# Nanobody mutations at the JUNGBRUNNEN 1 NAC domain

The target was the NAC domain of the *Arabidopsis thaliana* transcription factor JUNGBRUNNEN 1.

Target sequence: PLPGFRFHPTDEELLGYYLRRKVENKTIKLELIKQIDIYKYDPWDLPRVSSVGEKEWYFFCMRGRKYRNSVRPNRVTGSGFWKATGIDKPVYSNLDCVGLKKSLVYYLGSAGKGTKTDWMMHEFRLPSTTKTDSPAQQAEVWTLCRIFKR

Starting nanobody, numbered sequentially rather than by an antibody scheme: QVQLQESGGGLVQAGGSLRLSCTTSGFSIIGLRMSWFRQAPGEEREFVGAISGVDDRTDYADSVEGRFTISRDNAKNTFYLQMNSLKTEDTAVYYCARRLFGATSPSVASSYDVWGQGTQVTVSS

The predicted pose of the binder on its target:
Amino acid sequence: PLPGFRFHPTDEELLGYYLRRKVENKTIKLELIKQIDIYKYDPWDLPRVSSVGEKEWYFFCMRGRKYRNSVRPNRVTGSGFWKATGIDKPVYSNLDCVGLKKSLVYYLGSAGKGTKTDWMMHEFRLPSTTKTDSPAQQAEVWTLCRIFKR
Amino acid sequence: QVQLQESGGGLVQAGGSLRLSCTTSGFSIIGLRMSWFRQAPGEEREFVGAISGVDDRTDYADSVEGRFTISRDNAKNTFYLQMNSLKTEDTAVYYCARRLFGATSPSVASSYDVWGQGTQVTVSS
């Protein structure tokens, strides 16, 4: 991007524009948000991988299931794990619900014995549909993750 | 591929009823405001009505309020226009449309980025 450029999208822009275009396979003119497997990285390594961001970093991720019949995503990294702080919350723009936002905190160590860190994630996803497996599965699989330190 | 497809149009006598369907593919209608427009020959596209994605609140053009009803079925990724007490003035091609992200004016065609191909409704006297 150009000198002086700053990338500070709102929650609704992340969902309504960036994630929706990714899911719909439309071109985003400035390929600003990389696709990665975010759980291959500890949070402190993510800033170096990002194309943009100063205090917040953004990635597209395919949200896979932990096990064949599990609905729980696997959020374990090399040094620790991400834990949700609550349920998904709707995000609105002009009286549309453009998607869902989940907040997570990173813990060092093993589940049940982890030490809370200041690393935070917002995980964004589009609302799901049950009409067909293929389009609905694509919409549910793709997420947009915003990583930051408190 | 993002698509909208209207169906249910046809020929009906004044005072009659028709139900139009808009089936969508390539995106979910959950949470999204969806709208119906219509276009008579030689005219610009005219707003008919919309349904909110959040609370199913509906808005209608004055010319159809009380006669037309919009509903949605999120599980079928489909929304509907029930047209009652039809008048010859209702003759038009009817289109369904998805709101362009960031658009704020619900009654203006330029606020919509995805359109169906349309279905003809003809009301005879």

Every structure and binding effect described here was computed, not measured.

## The CDR loops against the target's strands and helices

The first trial, V54I+R99L+L100Y+T104S, was predicted to diminish binding. In the starting nanobody, Val54 lay against target Tyr92, Leu95, Asp96 and Cys97, while Arg99 formed a salt bridge with target Asp96 and a hydrogen bond to the backbone of target Asn94. The mutant could not be placed reliably. A leucine side chain can make neither polar contact, although any of the four mutations could have contributed.

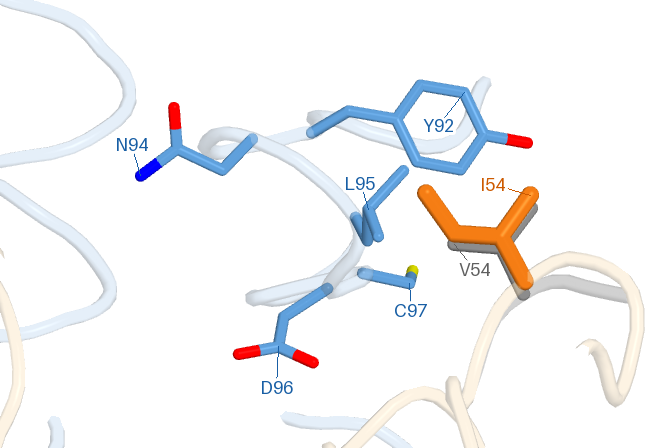
V54I near target Tyr92 and Asn94 to Cys97, with the old side chain gray, the new one orange and target residues blue. Here and below, any dashes link polar atoms that lie close in one sampled model; the description keeps to bonds found in a majority of the models.

S28H left predicted binding about the same. Ser28 in CDR1 had grazed target Arg20 and Pro127, whereas histidine rested on target Ser128 and Ala136 and hydrogen-bonded to the latter's backbone. These contacts brought no evident advantage, and the parent sequence, the best design so far, was retained.

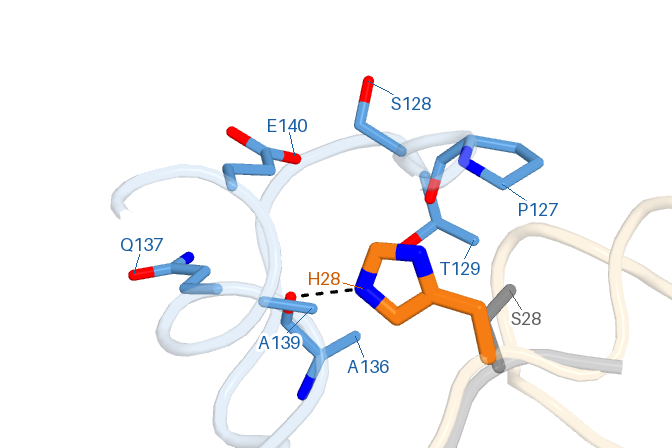
S28H with target Pro127, Ser128, Thr129 and Ala136.

The calculation strongly disfavored F27Y+S28M+V54D+F101S and gave no dependable complex. Serine removed the CDR3 ring that had covered target Glu12, Glu13, Gly16 and Tyr17 on a helix, while aspartate put a negative charge at a position adjoining target Asp96. Both were plausible costs, inseparable from the mutations at the lightly engaged CDR1 positions 27 and 28.

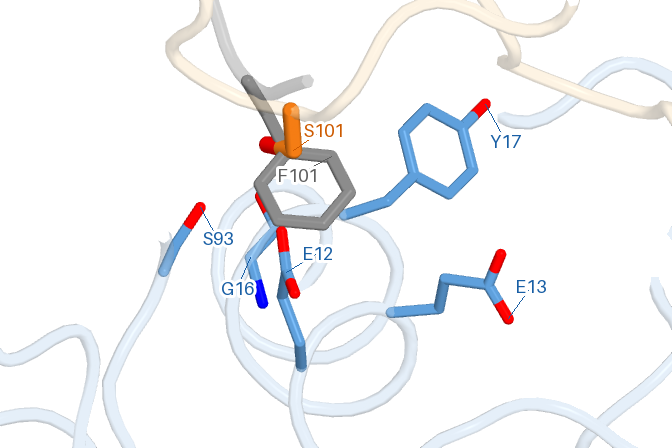
F101S with target Glu12, Glu13, Gly16, Tyr17 and Ser93.

On its own, R99Y was predicted to diminish binding. The mutant's orientation was uncertain, but tyrosine lacks the charge with which arginine had paired with target Asp96. Together with the first trial, this suggested that binder position 99 needed a positive side chain.

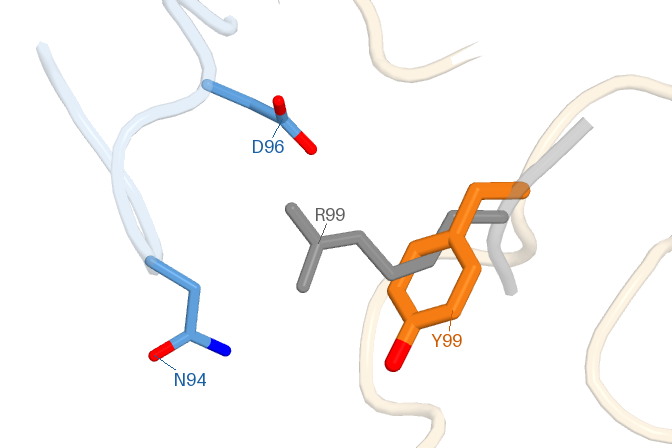
R99Y with target Asn94 and Asp96.

## The rim of the interface

S28H+V114E was disfavored by the calculation. Val114 in CDR3 had made no persistent target contact, and the mutant yielded no trustworthy arrangement to inspect. Since S28H alone had been neutral, the cost probably came from the glutamate or from the combination.

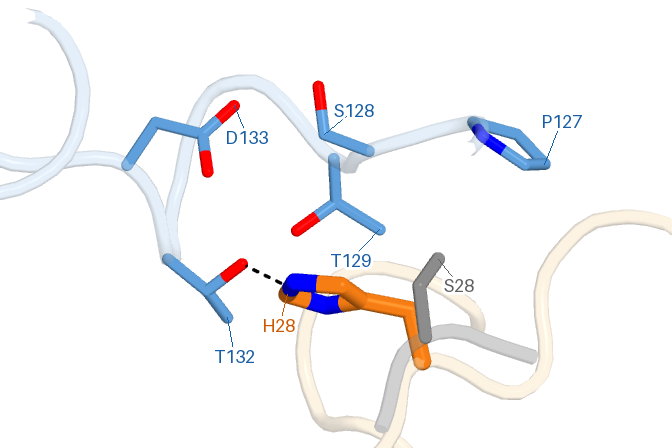
S28H with target Pro127 to Thr129, Thr132 and Asp133.

Predicted binding diminished with S28T+T104S. Binder Ser28 had only skimmed the target, as had Thr104 at target Asn94. Such marginal contacts did not explain why two conservative mutations left the complex poorly defined.

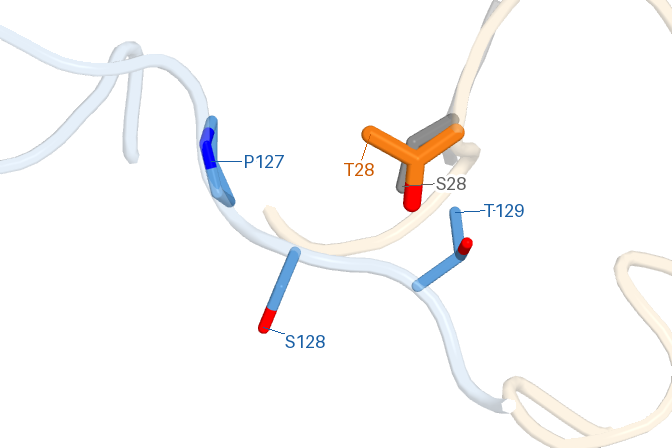
S28T with target Pro127, Ser128 and Thr129.

D113W was predicted to diminish binding greatly. Asp113 in CDR3 had lain just within reach of target Lys26, and the tryptophan variant found no convincing placement. Losing a negative charge near that lysine, or distorting the loop with a bulky ring, might have been responsible.

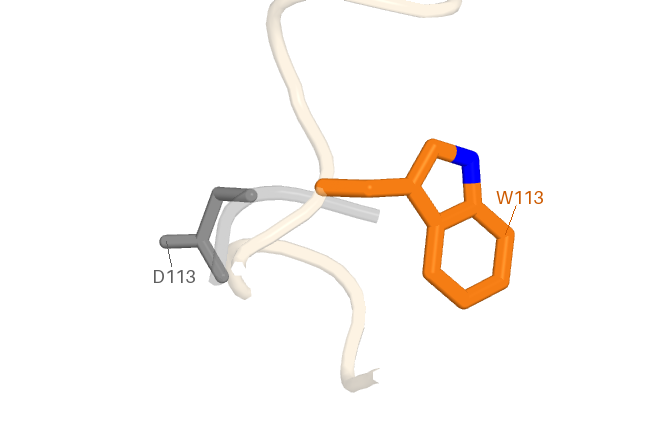
D113W, with the old binder laid onto the new pose.

The calculation favored R57S, which entered the parent sequence. Arg57 in CDR2 had brushed target Leu95, whereas serine made no lasting contact. Removing a long, charged side chain beside a hydrophobic residue may have helped, but no new interaction accounted for the gain.

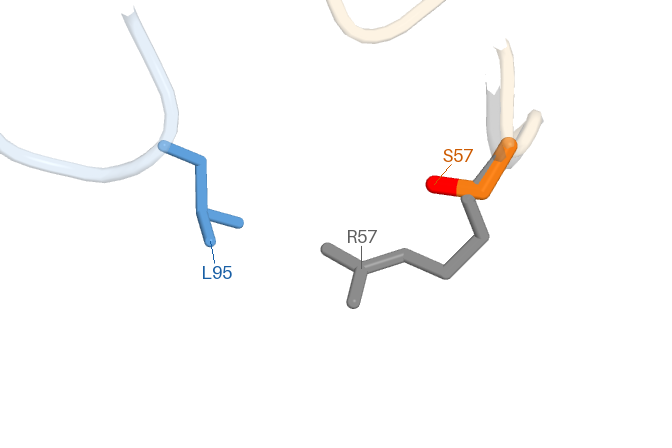
R57S with target Leu95.

Repeated on this background, S28H+V114E was predicted to diminish binding and was discarded. Binder His28 met target Thr129, and Glu114 formed a salt bridge with target Lys26 that valine could not make. Binder Arg33 and Gly53 gained contacts with target Leu95, while the hydrogen bond from binder Arg99 moved from the backbone of target Asn94 to that of Ser93. A new salt bridge was thus no guarantee of improvement.

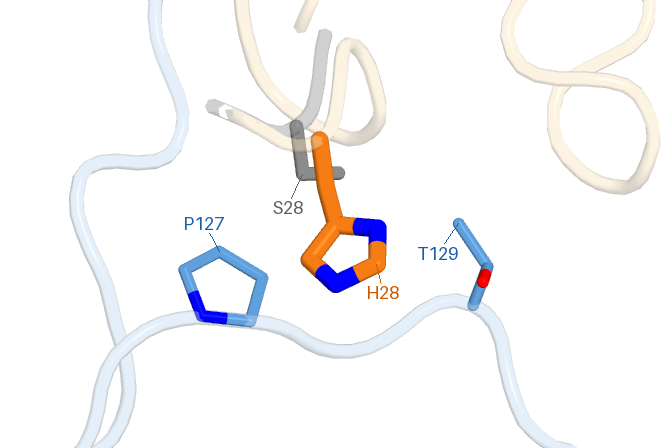
S28H with target Pro127 and Thr129.

## The contacts around target Leu95, Asp96 and Glu24

S28H+R33G+V108L+V114E was predicted to boost binding, and all four mutations were carried forward. In the binder, His28 made only glancing contacts, Leu108 stayed clear of the target as valine had, and Glu114 paired with target Lys26 despite the nearby negative charge of target Glu24. Binder Gly33 kept the backbone hydrogen bond that arginine had made to target Asp96. Ser52, Gly53 and Val54 of CDR2 gained hydrogen bonds to the backbone of target Leu95, while binder Arg99 lost its bond to target Asn94.

Only R33G+V108L distinguished this variant from the preceding one. Removing the arginine side chain may have let CDR2 settle closer to the target, but neither mutation was tested alone.

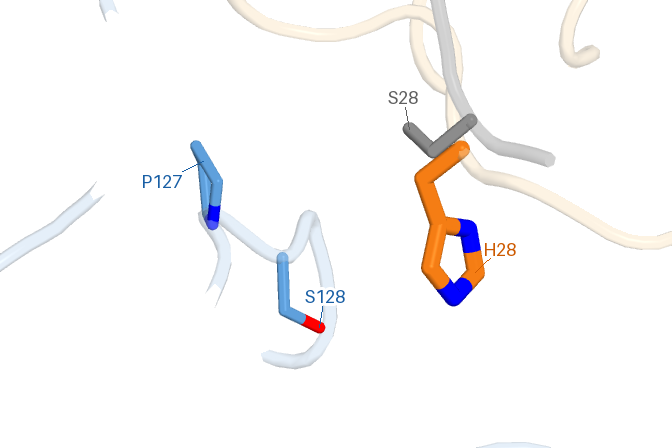
S28H with target Pro127 and Ser128.

With D55G+S57R, predicted binding was essentially unchanged, and the parent sequence stood. Binder position 55 remained out of steady contact, and the restored Arg57 leaned on target Leu95. Binder Ser52 traded its hydrogen bond to that leucine for packing, and Gly53 bonded to target Asp96. Binder Ile30 and Val54 lost packing against target Ser128 and Leu95, respectively, so gains and losses may have cancelled.

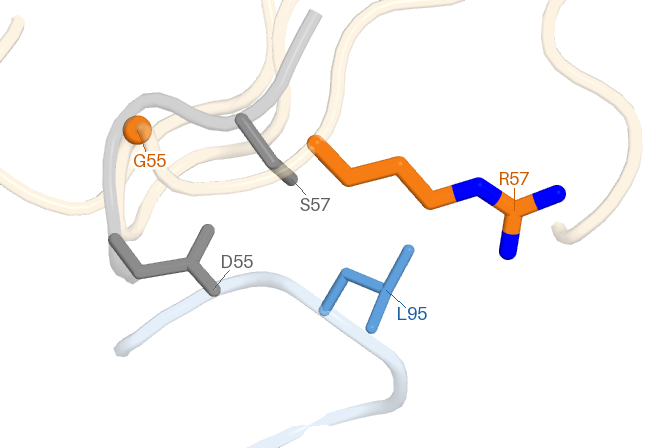
D55G+S57R with target Leu95.

R98A was heavily disfavored by the calculation, which left the binding mode unresolved. Arg98 in CDR3 had formed a salt bridge with target Glu24, although it also sat near the positively charged target Arg20 and Lys26. The bridge, or arginine's support of the loop, apparently outweighed that repulsion.

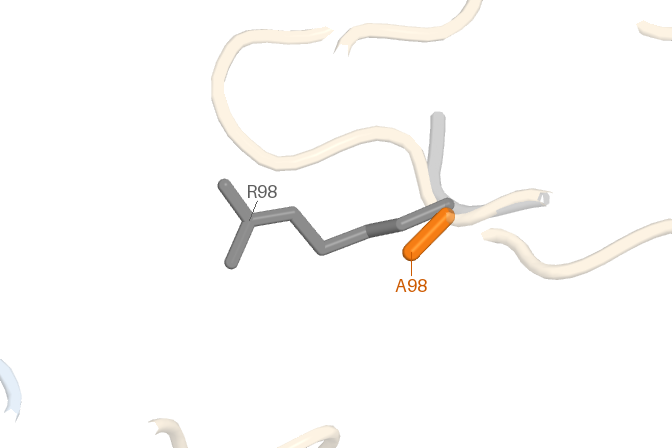
R98A, with the old binder laid onto the new pose.

For L32N+G33N+G53H+R99T, the prediction was sharply diminished binding, with no reliable geometry. Binder Leu32 and Arg99 had rested against target Arg20 and Leu95, respectively, and the two glycines had made backbone hydrogen bonds to target Asp96 and Leu95. Lost packing or crowding of these backbone contacts could have been responsible. Position 33 had previously held arginine and kept its bond, however, so glycine was not obligatory there.

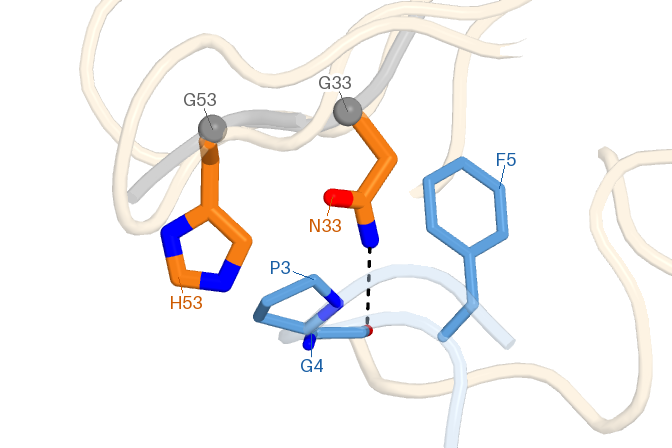
G33N+G53H with target Pro3, Gly4 and Phe5, the old binder laid onto the new pose.

D55G+A109P was favored by the calculation and joined the parent sequence. Neither position touched the target consistently, before or after. Binder Ser52 again exchanged its hydrogen bond for packing against target Leu95, Gly53 bonded to target Asp96, and Val54 gained contact with target Cys97, while binder Arg99 drew away from target Leu95. The benefit was presumably indirect: glycine may have eased the CDR2 turn, or proline may have stiffened CDR3.

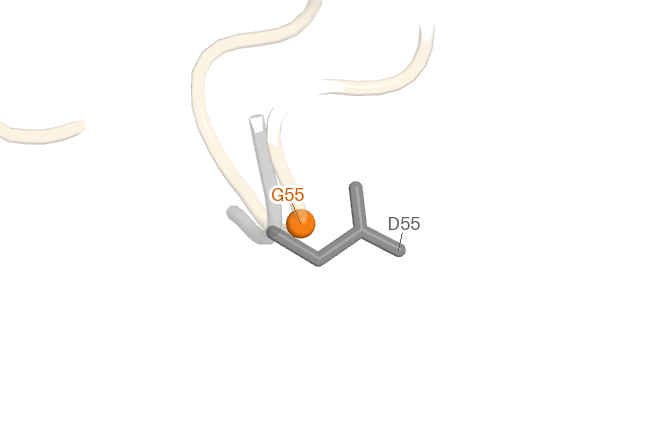
D55G in close-up.

L32E+G33S+R98F+F101N was predicted to diminish binding severely, and no credible complex emerged. It removed the binder's leucine beside target Arg20, its arginine paired with target Glu24, and its aromatic ring against the target's helix and Val98. The earlier R98A result made the lost arginine a likely contributor, but the other mutations could not be assessed separately.

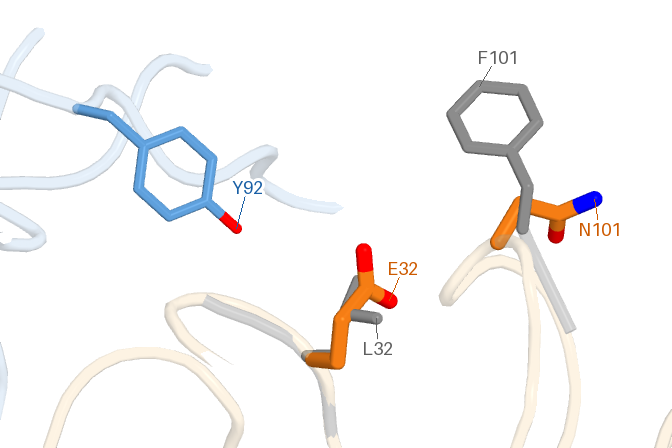
L32E+F101N with target Tyr92, the old binder laid onto the new pose.

## The interface as a whole

The best design carried S28H+R33G+D55G+R57S+V108L+A109P+V114E. The calculation strongly favored it over the starting nanobody, although its interface was modelled with only moderate confidence.

Final sequence: QVQLQESGGGLVQAGGSLRLSCTTSGFHIIGLGMSWFRQAPGEEREFVGAISGVGDSTDYADSVEGRFTISRDNAKNTFYLQMNSLKTEDTAVYYCARRLFGATSPSLPSSYDEWGQGTQVTVSS

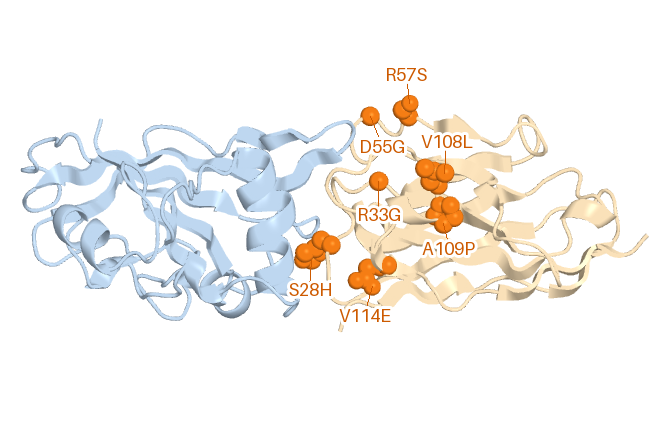
The final complex, with the target pale blue, the binder pale orange and side chains that differ from the start as orange spheres.

The predictions favored a binder whose backbone, at Gly31, Gly33, Gly53 and Val54, hydrogen-bonded to the target segment from Leu95 to Cys97. Among the contacting side chains, single mutations gave the clearest support to binder Arg98 and Arg99, the positive partners of target Glu24 and Asp96. The favored designs also kept an aromatic Phe101 against the target helix and hydrophobic Ile30, Leu32 and Val54 against target Pro127, Arg20 and Tyr92, respectively, though none of these was tested alone.

Around this core, the predictions favored serine over arginine at binder position 57. Glycines at 33 and 55 and glutamate at 114 were favored only within particular combinations. The calculation argued against removing either salt-bridging arginine, replacing binder Asp113 with tryptophan and, less certainly, putting polar side chains at the hydrophobic contacts. Added contacts at the rim did not by themselves boost predicted binding.